Sequence changes in a minibinder against an SseB N-terminal domain-containing protein

The surface that the binder covers combines a β-strand, a proline-containing loop leading into it, and neighbouring helices. It belongs to an SseB protein N-terminal domain-containing protein from Chloroflexota, and the sequence shown may be one domain of that protein.

Target sequence: MDDDVHALAAEQGLNLEALHAALAALRMHAGGDIFYVFWLPRGRVGSDNGKKRSRTLLAFPSPDAALGFAQRNRLVHPPDVPRLRLLSLAQLLRAILREPSIVALHLVFDTEDLQSYPPGHLPPGLHLTRADVVRLIGAQP

Starting minibinder, 67 residues: LNDATRYRVRVTRVIIEDEDGNTLAILYQIPLEDDRGRVYYVLADKRGKRRLLAMMRARGIELIFEN

Computed backbone of the complex, before any changes:
Amino acid sequence: MDDDVHALAAEQGLNLEALHAALAALRMHAGGDIFYVFWLPRGRVGSDNGKKRSRTLLAFPSPDAALGFAQRNRLVHPPDVPRLRLLSLAQLLRAILREPSIVALHLVFDTEDLQSYPPGHLPPGLHLTRADVVRLIGAQP
Amino acid sequence: LNDATRYRVRVTRVIIEDEDGNTLAILYQIPLEDDRGRVYYVLADKRGKRRLLAMMRARGIELIFEN
């Protein structure tokens, strides 16, 4: 955990103590520090068809929440085996800052009936654009 | 009075990875039915999968696995 924070601070040229404080505040608002994301190397969400791709990175509070969302939205196609990456908040912020195609991070709240949330809609969560992330941690655009 | 109940079961794998893509765990999605007949899913490791499926069979539920 601290290694991921140190890596983010080094990559962005940030004061480590200030970054820890920002992450602590973010953890409180997001409701956790550990999230599960689909790692879809071939762009299962927002397929690459030769156009510029922009995507929101969805981060789920549990594997059940992630799988439930994907199944309700028809994002898992047999025989493909879904892959979920376990990432901390620091690792998520690092991902959006390093990958230009990721324009926003959506941290799904661990609330009520996530498994029954209707298809075609984002579940309730904390939505952070790349600009929000830059402002939050004091990174340079 | 526990007549056999037959479930069509698709036990699906999901792979949990670290940041670098190394496998941390393999979990199995197992369908269950609540008291009202609604289907929901549980994720379990290999040991938990075996235990849960064995418990379902002990309750008289016959499992028909899909490929």

All structures and binding outcomes described here are computed, and none is measured. Each variant is built from and compared with the parent sequence, meaning the best design up to that point.

1. I16V shortens a side chain in the binder's first strand, and D18L removes a charge from the following loop. The starting design has no reliable placement on the target, so neither original residue has assignable contacts. Predicted binding is reduced, and both changes are dropped. The variant cannot be placed either, leaving the loss unexplained.

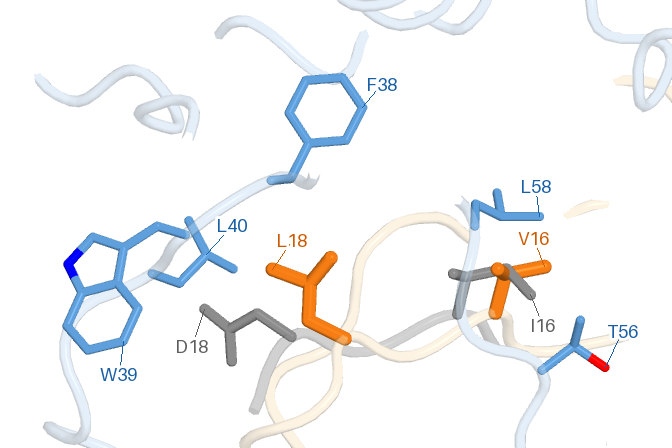
I16V and D18L near target F38, W39 and L40, with old side chains in gray, new ones in orange and target residues in blue. In every panel, a dashed line is a polar contact in that particular model; only those that persist from model to model count as bonds in the text.

2. Q29M replaces an amide in the binder's second strand, whose contacts are likewise undefined, with a flexible nonpolar side chain. The variant underperforms in silico and is set aside. Its position on the target remains too uncertain to suggest a reason.

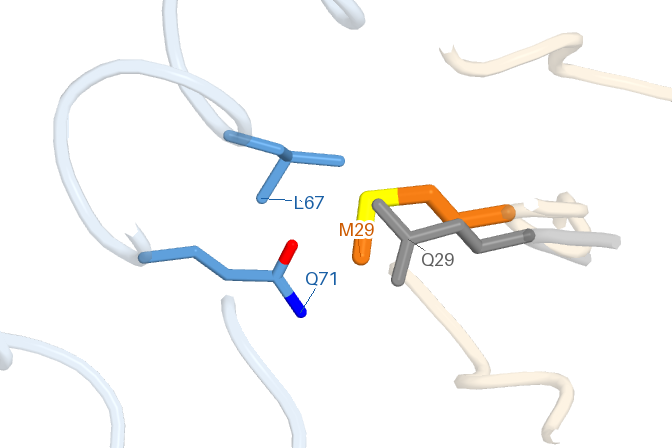
Q29M beside target L67 and Q71.

3. T12Y puts an aromatic ring in the first strand, where threonine has no established partner. Predicted binding is improved, and this becomes the parent sequence. The binder now adopts a defined pose, with Y12 against target L67, V76, P78 and P82 and hydrogen-bonded to the backbone of target D80. The ring probably reaches a nonpolar patch that threonine is too short to cover.

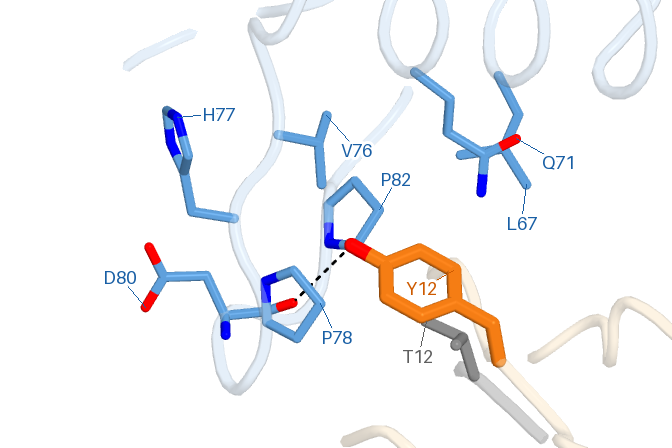
T12Y among target L67, V76, P78, D80 and P82.

4. Y12I removes that ring and its hydroxyl, while Q29Y replaces a glutamine that touches target L67 and hydrogen-bonds to target Q71. Predicted binding is essentially unchanged, and the parent sequence stays. Binder I12 makes no consistent contact, but Y29 lies against target P63, D64 and L67, and neighbouring contacts rearrange. A gain at position 29 may offset a loss at position 12.

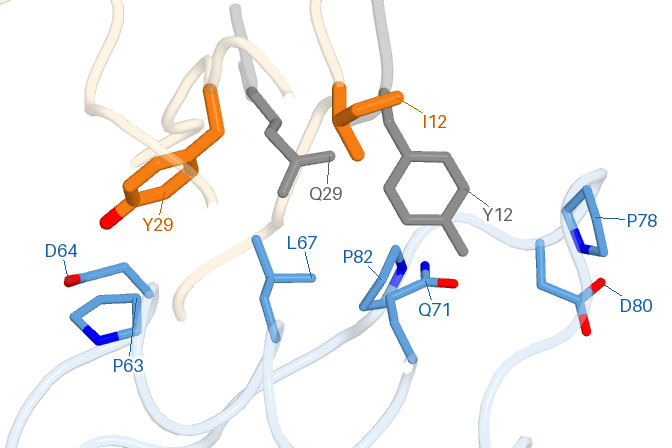
Q29Y and Y12I with target P63, D64, L67, P78 and P82.

5. N67D changes the binder's last residue, which touches target P79 and V81 and hydrogen-bonds to the backbone of target D80. The result is a large predicted loss, so asparagine is retained. The variant has no dependable pose. Aspartate cannot donate a side-chain hydrogen bond, and its charge may be unfavorable near target D80.

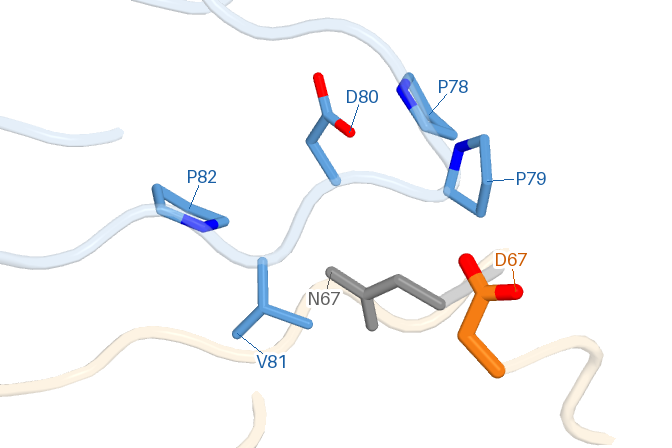
N67D beside the target loop from P78 to P82.

6. Q29F replaces the glutamine contacting target L67 and Q71, and V39I enlarges a third-strand residue with no regular target contact. The pair is predicted to strengthen binding and is carried forward. Binder F29 covers target P63, D64 and L67, whereas I39 only grazes target Q115. Binder V14 and Y41 also gain contact with target L67. Aromatic packing against this helix is the likelier cause, although neither change is tested alone.

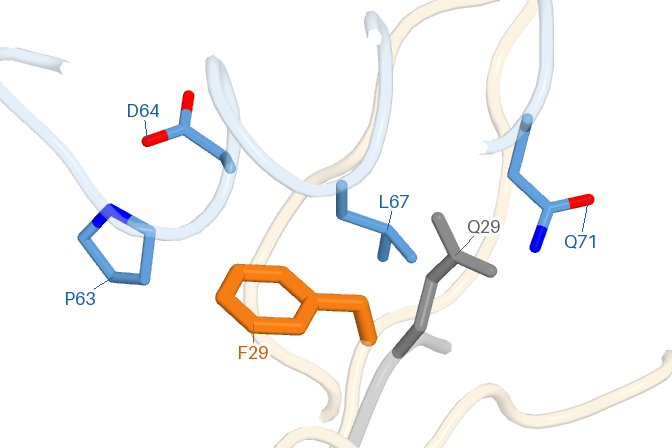
Q29F with target P63, D64, L67 and Q71.

7. Y12T shrinks the tyrosine, which now rests on target L67 and Q71, and E19K reverses a loop charge. Binder E19 forms a salt bridge with target R94, touches target L87 and Q91, and hydrogen-bonds to target Q91 and, through its backbone, R85. Together the changes are predicted to be highly damaging, and neither is kept. No reliable pose remains. Loss of the ring, loss of the salt bridge, or both could be responsible.

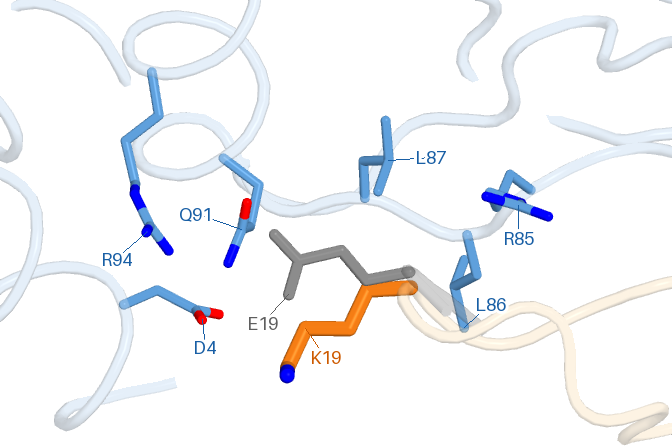
E19K near target R85, L87, Q91 and R94.

8. P31V replaces a second-strand proline that makes no persistent target contact. This variant outperforms the parent sequence in silico by a wide margin and succeeds it. Binder V31 meets target Q71, R10 reaches target P78, and Y12 leaves target L67 while gaining target V76 and H77. Valine favors β-structure and restores a backbone NH, so a more regular strand may contribute alongside the new contact.

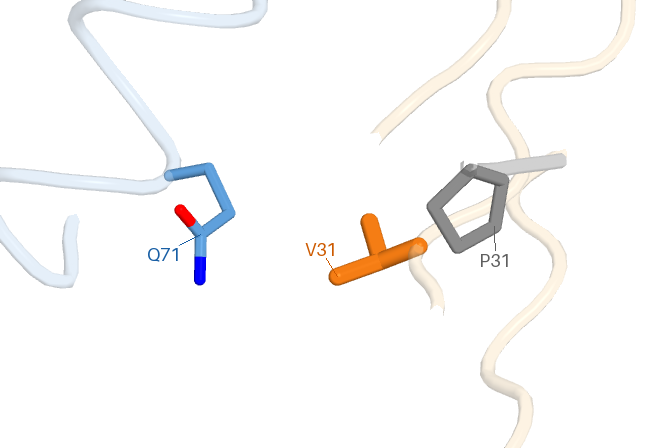
P31V beside target Q71.

9. R10L replaces a first-strand arginine lying against target P78. Y41L replaces a third-strand tyrosine that touches target G68 and Q115 and hydrogen-bonds to the latter. A predicted gain follows, and both leucines enter the parent sequence. Binder L10 only brushes target P78, and L41 has marginal contact with target G68 and Q71. These lighter contacts do not explain the improvement.

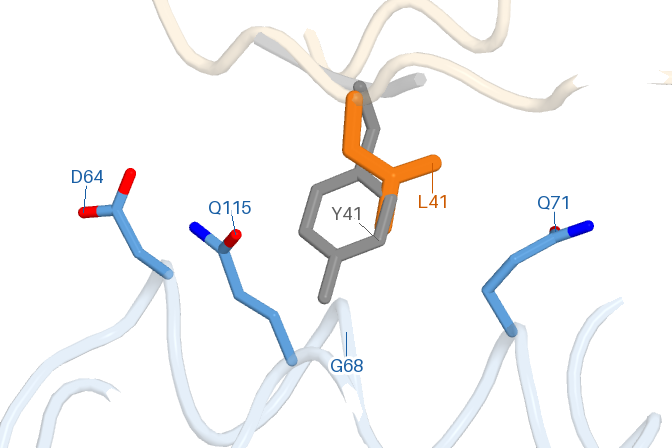
Y41L with target D64, G68, Q71 and Q115.

10. L24I alters the branching of a second-strand side chain that sits against target L86. The change is predicted to be tolerated, without an advantage, and is not adopted. Binder I24 keeps the contact, although E19 loses its backbone hydrogen bond to target R85. Either aliphatic shape appears adequate here.

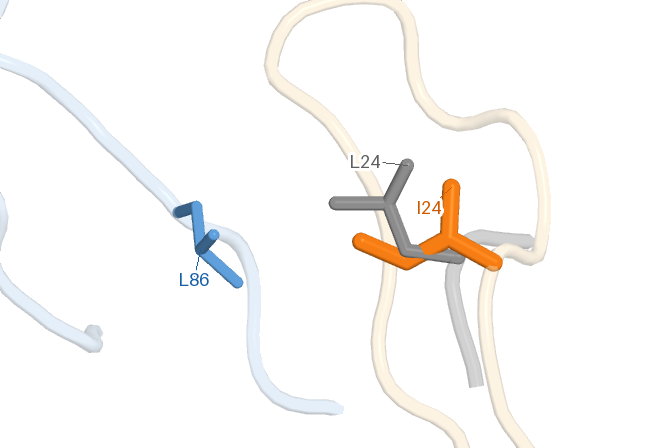
L24I beside target L86.

11. T5N exchanges polar residues in the binder's N-terminal loop, where threonine has no stable contact with the target. Predicted binding stays about the same, as the parent sequence does. Asparagine also finds no partner, consistent with a position outside the interface.

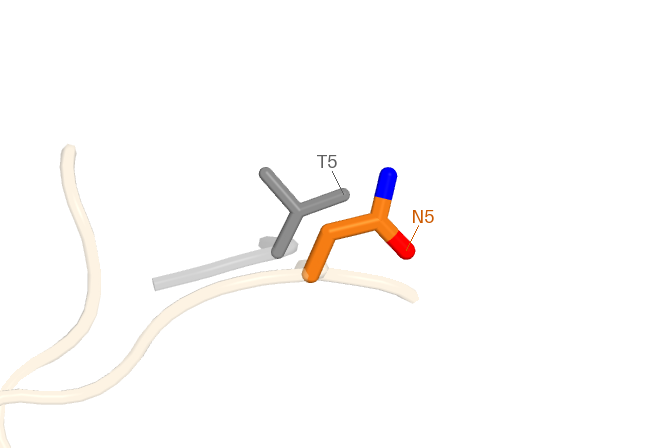
T5N, with no target residue close enough to be drawn.

12. V14S and L24E make two nonpolar positions polar. Binder V14 contacts target L67 and P82, and binder L24 contacts target L86. Predicted binding is sharply reduced, and the variant is discarded. It can no longer be placed with confidence. A hydroxyl or carboxylate is probably costly to bury against these hydrophobic residues, but the two effects cannot be separated.

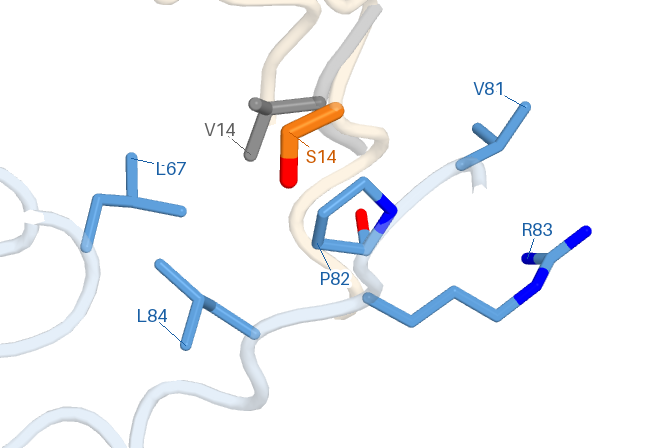
V14S among target L67, V81, P82, R83 and L84.

13. A4P alters a loop residue with no lasting target contact, and V31R replaces the valine lying against target Q71. The combination is predicted to weaken binding greatly and is rejected. Binder P4 gains no partner and R31 still touches target Q71, so the contacts do not account for the loss. Arginine's bulk and charge, or proline's restriction of the backbone, may be involved.

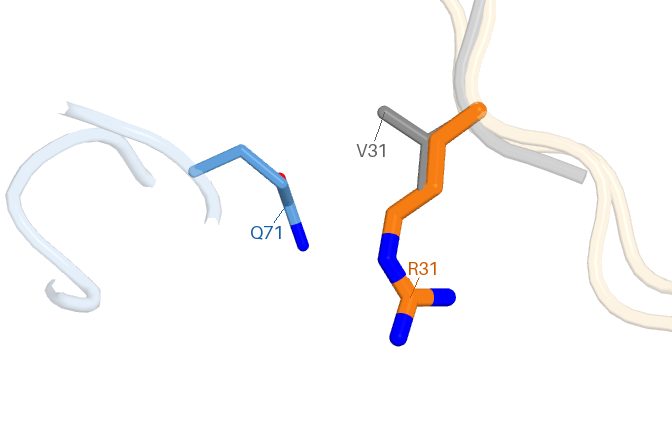
V31R beside target Q71.

14. Y12I and R13V place β-branched residues side by side in the first strand. Binder Y12 covers target V76, H77 and P78, while R13 touches target V81. The variant underperforms markedly in silico and is not retained. Binder I12 contacts target L67, V76, P78 and P82, and V13 keeps target V81. However, binder V14 loses target L67 and P82, and F29 loses target Q71, suggesting that the sheet settles less favorably despite some new contacts.

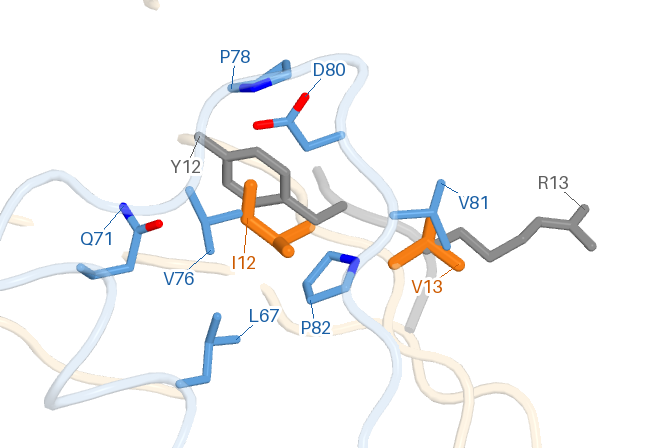
Y12I and R13V with target L67, V76, P78, V81 and P82.

15. R13K conserves the positive charge next to target V81, and E19K reverses the charge paired with target R94. Predicted binding is effectively unchanged, so the parent sequence stands. Binder K13 still touches target V81. Binder K19 loses the salt bridge but keeps contact with target Q91 and its backbone hydrogen bond to target R85. The salt bridge therefore seems dispensable, which points to Y12T as the likelier cause of the loss in variant 7.

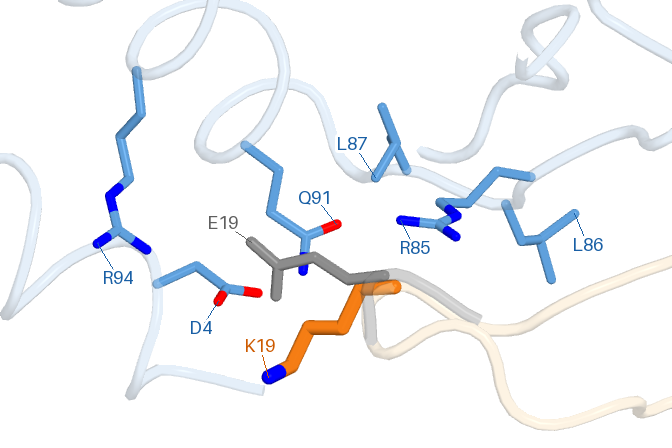
E19K with target R85, L87, Q91 and R94.

16. Y12I replaces the ring lying on target V76, H77 and P78, and M55E adds a charge at a binder helix position with no consistent target contact. Predicted binding is reduced, and neither change is carried forward. Binder I12 touches target V76 and P82 but not H77 or P78, and binder E55 has no partner. Poorer coverage of the target loop is plausible, though M55E could also affect the binder's fold.

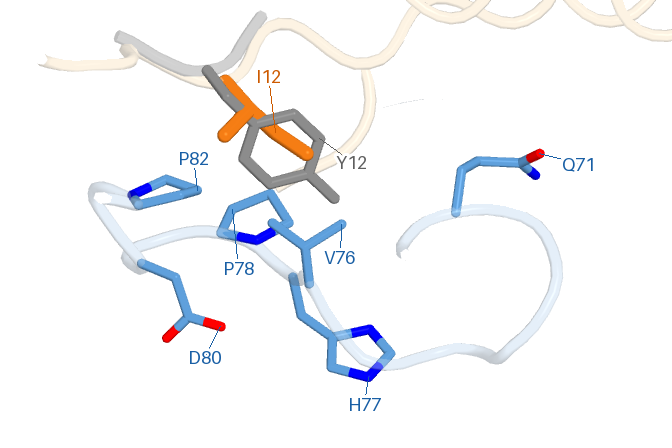
Y12I near target V76, H77, P78 and P82.

17. I15M changes a first-strand residue that touches target V81 and R83 and forms backbone hydrogen bonds with target P82 and L84. There is no clear predicted gain or loss, and isoleucine stays. Methionine preserves all these interactions, probably because the pairing between strands relies on main-chain atoms.

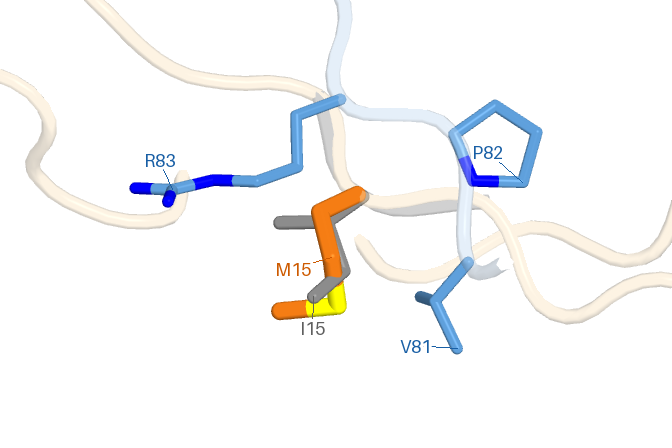
I15M beside target V81, P82 and R83.

The best design overall is variant 9, which carries R10L, T12Y, Q29F, P31V, V39I and Y41L. Its predicted binding is greatly improved over the start, and its interface is modelled with confidence.

Final sequence: LNDATRYRVLVYRVIIEDEDGNTLAILYFIVLEDDRGRIYLVLADKRGKRRLLAMMRARGIELIFEN

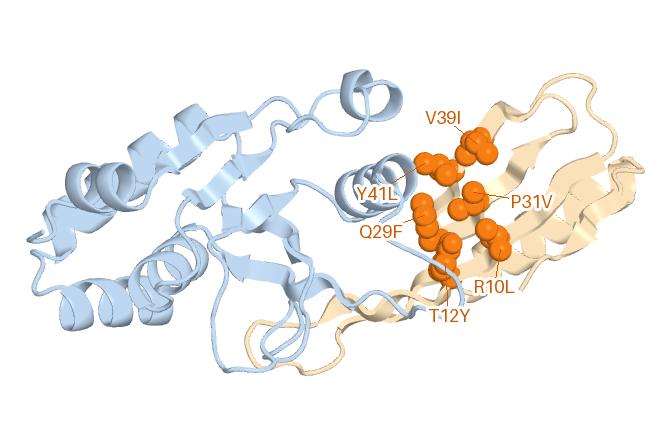
The final complex, with the target in pale blue, the binder in pale orange and side chains that differ from the start as orange spheres.

The predictions favor a binder that pairs a strand with the target backbone, through binder I15 and E17 opposite target P82, L84 and L86. Binder E17 also forms salt bridges with target R83 and R85, although no variant tests them. Nonpolar packing surrounds this pairing: binder V14 on target L67 and P82, I16 on target L84, leucine or isoleucine at position 24 on target L86, and L43 on target P63, D64 and L67.

The best-supported preferences in the binder are tyrosine at position 12 against target V76, H77 and P78, valine over proline at 31 beside target Q71, and asparagine over aspartate at 67. An aromatic ring at 29, near target L67 and Q71, and leucines at 10 and 41 are favored as parts of paired changes. Methionine at 15 is tolerated, as are lysines at 13 and 19 together. The predictions argue against an acidic side chain at binder position 67 and threonine at 12. With less certainty, because the changes come in pairs, they also disfavor isoleucine at 12, polar residues at 14 and 24, and arginine at 31.